# Fitting a nanobody to a TetR-family regulator

This site on a putative TetR-family transcriptional regulator from Bifidobacterium posed a mixed chemical problem. An acidic helix lay beside strands bearing nonpolar side chains and a loop with accessible backbone groups, and one nanobody surface had to meet them all.

Target sequence: MNDSKIEAALDAAESDMQQAMKSSDVVALDRMISDDLVFTGVDGAAISKEDDLEAHRSGATHFERLDEVSRIVHASNGRNFTEVVADVATSEQGATRVARLKWHRDWEFIDGRWQVVKGSVALA

Starting nanobody: QLQLVESGGGLVQAGGSLRLSCTASGSTFLMGWFRQGPGKEREFVAVIGRYGGNTYYVDSVKGRFTISRDNAKNTLYLQMNSLKSEDTAVYYCAAIPNEFGFASYWGKGTRVTVSS

Structure prediction before any mutation:
Amino acid sequence: MNDSKIEAALDAAESDMQQAMKSSDVVALDRMISDDLVFTGVDGAAISKEDDLEAHRSGATHFERLDEVSRIVHASNGRNFTEVVADVATSEQGATRVARLKWHRDWEFIDGRWQVVKGSVALA
Amino acid sequence: QLQLVESGGGLVQAGGSLRLSCTASGSTFLMGWFRQGPGKEREFVAVIGRYGGNTYYVDSVKGRFTISRDNAKNTLYLQMNSLKSEDTAVYYCAAIPNEFGFASYWGKGTRVTVSS
Repeated sequence: MNDSKIEAALDAAESDMQQAMKSSDVVALDRMISDDLVFTGVDGAAISKEDDLEAHRSGATHFERLDEVSRIVHASNGRNFTEVVADVATSEQGATRVARLKWHRDWEFIDGRWQVVKGSVALA
Repeated sequence: QLQLVESGGGLVQAGGSLRLSCTASGSTFLMGWFRQGPGKEREFVAVIGRYGGNTYYVDSVKGRFTISRDNAKNTLYLQMNSLKSEDTAVYYCAAIPNEFGFASYWGKGTRVTVSS
């Protein structure tokens, strides 16, 4: 598969990821996140796949708004990643938080599907 | 508004142990400990998931510190063993109620001093 076809696949996977996050679709998220993922949060805390799914499953946090501002898709020399800046509004603990966040996701093709294997988020 | 109150800090000899506690006014998602040493920026120490099974530690404390929580009491613990002088810091309890790791709620901190 050439790099332009991989870029199109990552672009679609990133869009699917954002839709799953917005709808708290834990079945879709479970398929798109590697079991070994450890996500680096804004304040440096590690967040496991299981904790991420539980946040959605329990309603501990929910994206009321996730509006993409920009996207970078990179597929070259076996390095496959997306970077997204988005404006978010989330409900957490009965309050709404608004922020501009930048996600970085490293993707690999595992078990016949694209999965995130490493990720981080920062304030943009 | 979620309130967090730490306790258990103090003066301890190198090689000794302390147990920190943090009582939350309500239930939350992830909870963790951060610390700020003299002249240093605040750093991540440990985090625990809602049900206690998923724990992560900064490398410098692995094998020496144990994070745990008691959800019935809304209380977070940090058992600190084999303490070293570099563990001297103000220790902060934090609640992370979101999937992107923003610590939205912080305690006022409890001071730990490790002396030789």

All structures and outcomes here were computed rather than measured, and real binding may differ. Numbering is sequential along each chain, not by an antibody scheme, and residues belong to the nanobody unless marked as the target's.

## The long binding loop and the target's strands

Trial 1 made F100Y, and predicted binding was weaker than for the starting design. F100 had rested among target F63, T90, R97, L101 and V121, its backbone hydrogen-bonded to that of target V42. The variant could not be placed reliably, but the added hydroxyl plausibly suited this largely nonpolar pocket poorly.

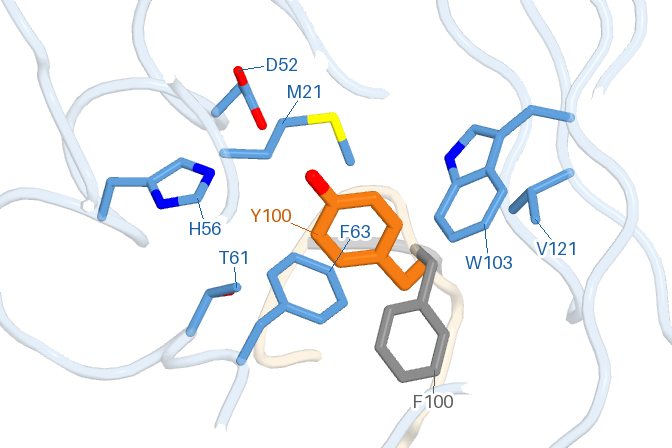
F100Y is shown near target T61, F63, W103 and V121, with the old side chain gray, the new one orange and target residues blue. These views use one predicted model apiece and draw its polar contacts as dashes; the discussion ignores those that don't recur across predictions.

Trial 2, the F102Y and S104N variant, was predicted to bind far worse and was dropped. F102 had lain against target V42, R97 and L123, while S104 had hydrogen-bonded to target E92 and R97. No dependable complex emerged, and neither substitution could be blamed alone.

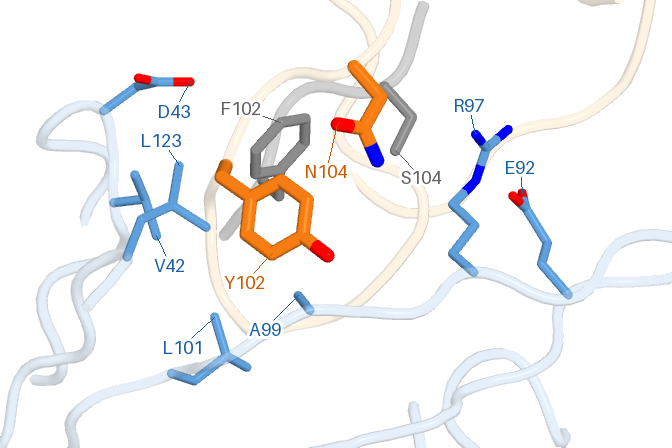
F102Y and S104N are shown with target V42, E92, R97 and L123.

In trial 3, the computed outcome of G52Y with E99S was an improvement. G52 had lacked a steady partner, whereas Y52 reached target E50 and E54 on the helix. E99 had hydrogen-bonded to target H56 but sat near the like charge of target D52; S99 instead hydrogen-bonded to target D52 and T61.

Relieved repulsion, added helix contact or both probably outweighed the loss of Y51's hydrogen bond to target E54 and F100's contact with target R97. Both substitutions were carried forward.

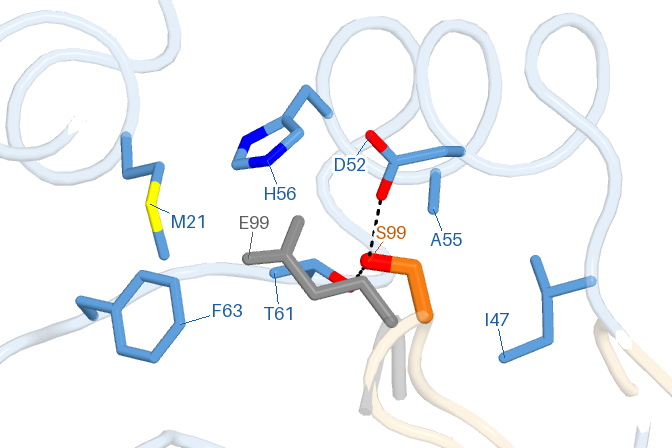
E99S is shown with target D52, H56, T61 and F63.

Trial 4 combined V47K, F100M and Y105M, which per the model probably left recognition intact. V47 had only grazed target A46, while K47 formed a salt bridge with target D51. M100 kept the backbone bond and contact with target F63 and T90 but lost target L101, and M105 largely withdrew from target Q93. Gains and losses may have cancelled, and the best design so far stood.

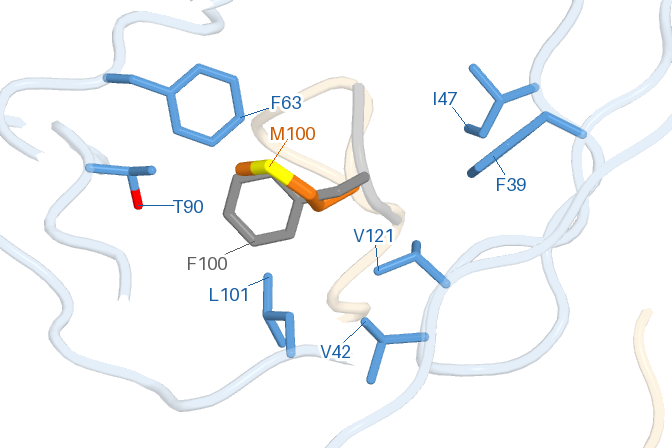
F100M is shown with target V42, F63, T90 and L101.

With Y51F and G101I installed in trial 5, the nanobody was expected to be an equivalent binder, and neither was kept. F51 retained contact with target E54 and added target S58. I101 spread over target F39, G41 and A45 through I47, but its backbone bond moved from target D43 to target V42, which F100 no longer bonded. Extra contact thus brought no net predicted gain.

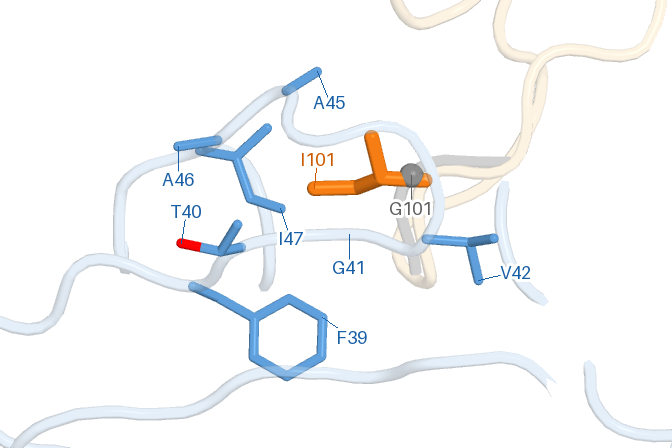
G101I is shown with target F39, G41, V42, A45 and I47.

In trial 6, F102K sharply lowered predicted binding. The ring had covered target V42 and R97, and the lysine variant had no trustworthy placement. Losing a broad nonpolar face and bringing a positive charge near an arginine were both plausible costs.

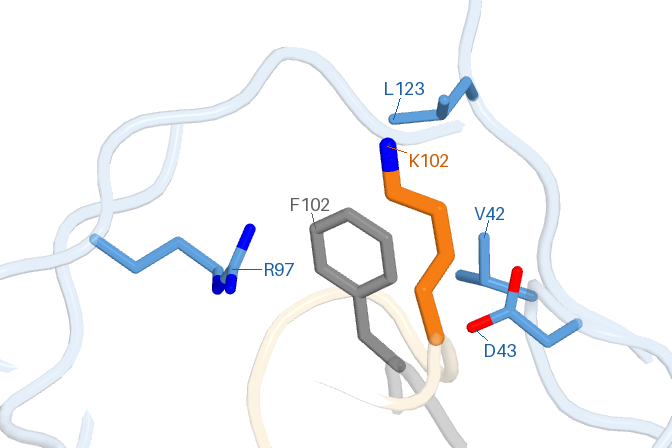
F102K is laid onto the earlier design's pose beside target V42, D43, R97 and L123.

Trial 7 set Y51H, S99L and F102R against the best design so far, and modelled binding was far weaker. Y51 had touched target E54, S99 had hydrogen-bonded to target D52 and T61, and F102 had met target V42 and R97. The new contacts were uncertain, but leucine cannot replace a hydroxyl's bonds, and arginine may have repeated lysine's problem.

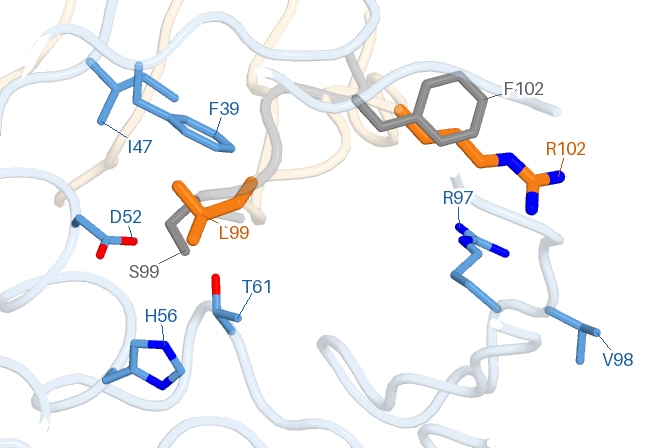
S99L and F102R are shown with target D52, H56, T61 and R97.

Trial 8, the V47P and S99R variant, was discarded as a much worse predicted binder. V47 had scarcely met target A46, whereas S99 had nestled by target D52 and T61. The complex could not be modelled with confidence. Proline may have distorted the nanobody framework, or arginine may have been too large despite the nearby acid.

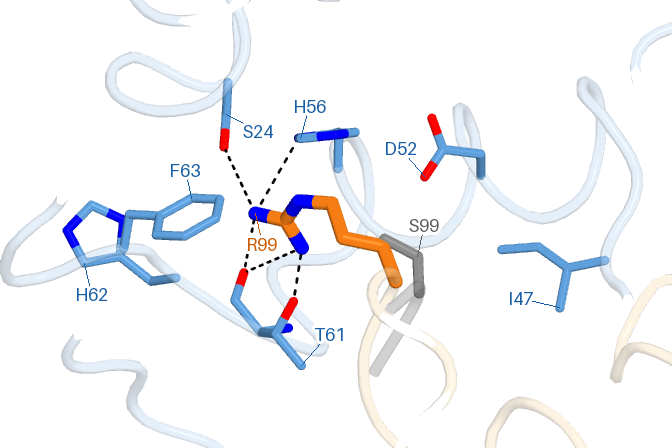
S99R is shown with target D52, H56, T61 and F63.

## The polar rim and the acidic helix

In trial 9, the predicted outcome of S104G was essentially no change, and serine stayed. Its hydrogen bonds to target E92 and R97 gave way to a glancing contact with the arginine. Those bonds apparently contributed little, as often happens where water can take their place.

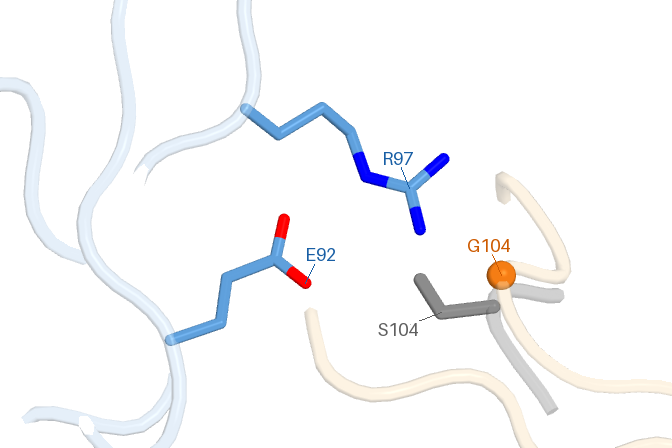
S104G is shown with target E92 and R97.

Trial 10 paired Y52A with S104K, which per the model probably impaired recognition. K104 exchanged serine's hydrogen bonds for a salt bridge with target E92, and Y105 lost contact with target Q93. A52 only brushed target E50, where tyrosine had covered target E50 and E54. Lost helix coverage was a reasonable explanation, though it was not isolated.

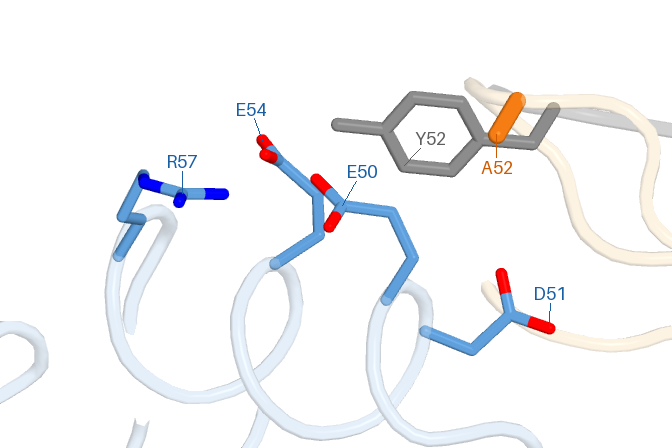
Y52A is shown with target E50, D51, E54 and R57.

With V47M, G49Q and F102I installed in trial 11, the nanobody was expected to be an inferior binder. M47 gained contact with target A45, and Q49 hydrogen-bonded to target D51, which glycine had hardly reached. I102 met target V42 and R97, as phenylalanine had. Elsewhere, N54 lost its bond to target S48, and Y56 traded contact with target V38 for a bond to target D51. These contacts did not clearly explain the decline.

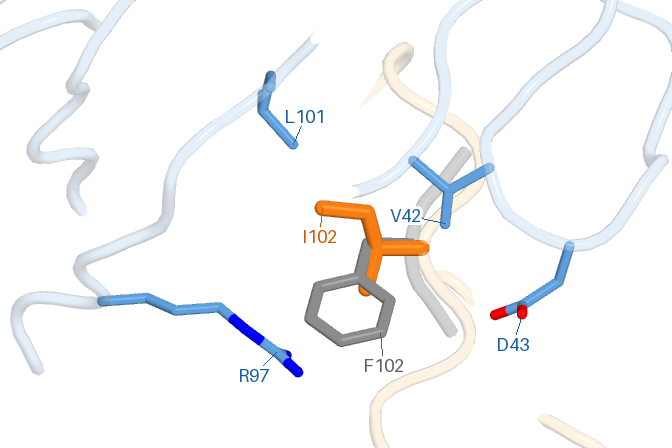
F102I is shown with target V42, D43, R97 and L101.

In trial 12, G49S alone greatly raised predicted binding and was carried forward. Serine turned a marginal contact with target D51 into a hydrogen bond. Y56 took over from N54 in bonding to target S48, and F29 gained target I47, although Y56's contact with target V38 and S99's packing against target D52 lapsed.

Glutamine had also bonded to target D51, in a losing combination. Serine's advantage may therefore have been supplying the bond from a side chain small enough to let its neighbours settle.

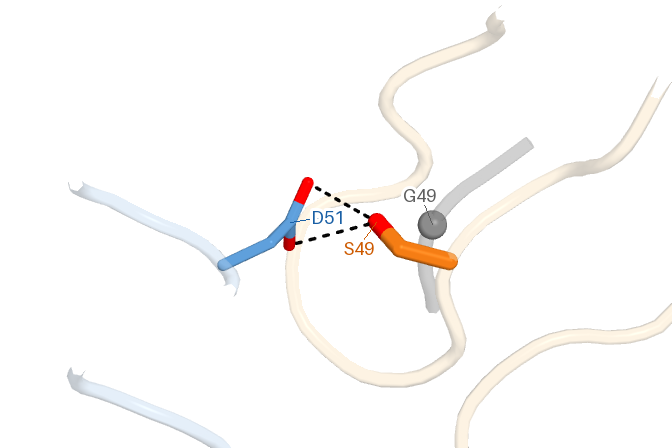
G49S is shown with target D51.

## The nonpolar pocket and its surroundings

Trial 13 introduced S27T, F100L and Y105G, and computed binding was stronger than for the best design so far. L100 preserved the backbone bond to target V42 and contact with target F63, T90 and L101, while giving up target T61. S27 had skimmed target Q93 and Y105 had hydrogen-bonded to it, but neither replacement held a steady contact.

A103 gained packing against target D43, while F29, P97 and F102 each shed some contact. Leucine may have fitted more comfortably, but the contacts did not account for the gain. All three substitutions were kept.

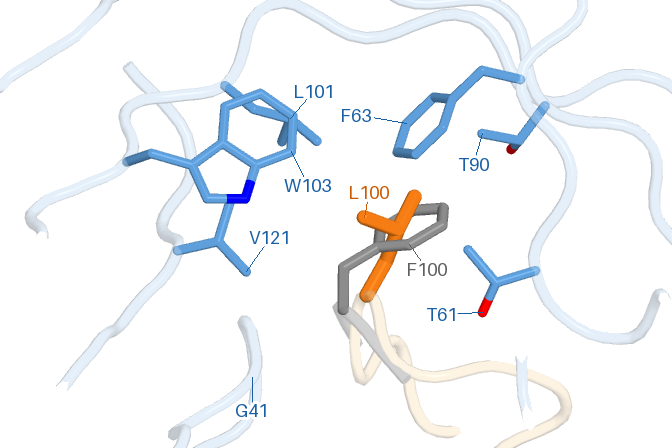
F100L is shown with target F63, T90, L101 and V121.

Trial 14, the L30M variant, brought no appreciable predicted gain or loss and was set aside. Both side chains leaned on target I47, suggesting that either nonpolar shape served. V47 and Y51 lost contact with target A45 and S58, respectively, and Y52 lost a hydrogen bond to target E54, without evident cost.

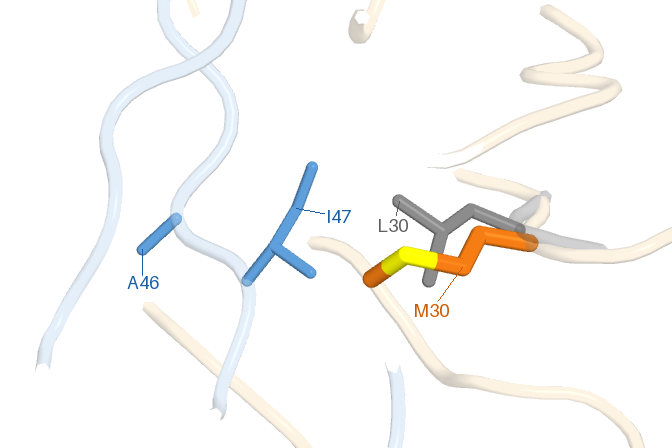
L30M is shown with target A46 and I47.

## The target loop and the helix face

In trial 15, the modelled outcome of A103Y was a large loss. Like alanine, tyrosine touched target D43 and bonded to it through the backbone, so local contacts offered little explanation. Farther off, V47 left target A45, and N54 replaced Y56 in bonding to target S48. The bulky ring may have shifted the whole nanobody.

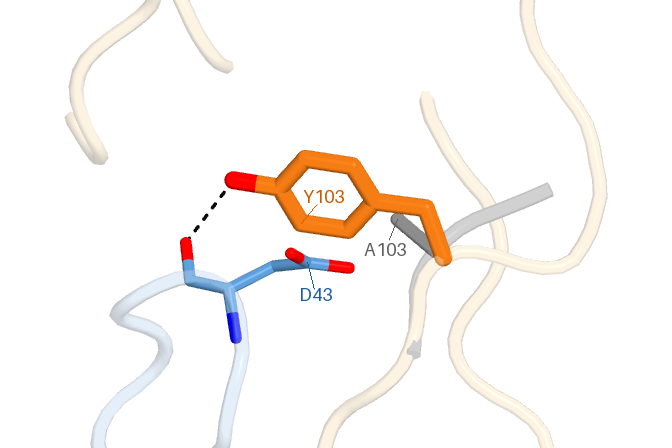
A103Y is shown with target D43.

Trial 16 combined L30V, Y52I and N54L, which per the model probably impaired recognition severely. V30 no longer reached target I47, I52 kept target E50 but lost target E54, and L54 gave up asparagine's hydrogen bond to target D51. S49's bond to that aspartate vanished too. Removing polar partners from an acidic helix was a likely cost, though no substitution was tested alone.

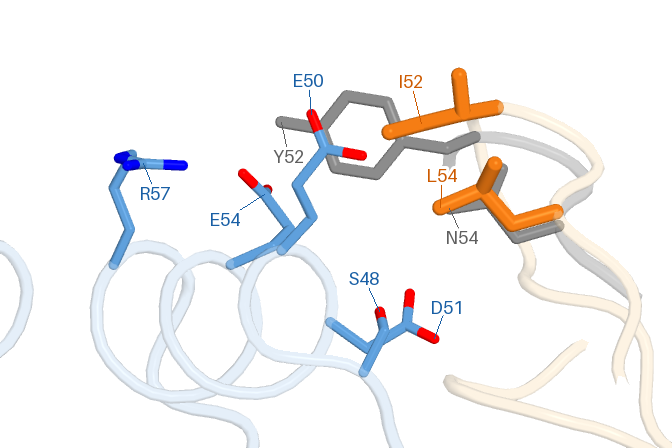
Y52I and N54L are shown with target S48, E50, D51 and E54.

## The whole interface

The best design overall came from trial 13. It carried S27T, G49S, G52Y, E99S, F100L and Y105G, had a confidently modelled interface and was predicted to bind far better than the start.

Final nanobody: QLQLVESGGGLVQAGGSLRLSCTASGTTFLMGWFRQGPGKEREFVAVISRYYGNTYYVDSVKGRFTISRDNAKNTLYLQMNSLKSEDTAVYYCAAIPNSLGFASGWGKGTRVTVSS

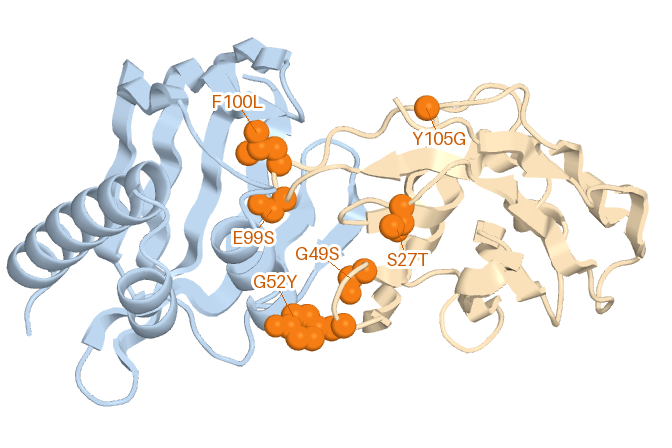
The whole final complex is shown with the target pale blue, the nanobody pale orange and side chains that differ from the start as orange spheres.

Along the acidic helix, the predictions favored neutral hydrogen-bond donors: a small serine at 49, supported by N54 and Y56, facing target D51, and tyrosine at 52 across target E50 and E54. Serine at 49 had the clearest individual support. Nearby, they favored nonpolar side chains at 29 and 30 against target I47, and a small polar residue at 99 beside target T61.

In the long loop, they favored a nonpolar residue at 100, phenylalanine at 102 and compact alanine at 103, with backbone bonds to target V42 and D43. Side-chain contacts from 104 and 105 appeared dispensable. The predictions argued against tyrosine at 100, positive charge at 102 and bulk at 103 and, less directly, against large side chains at 99 or aliphatic replacements at 52 and 54.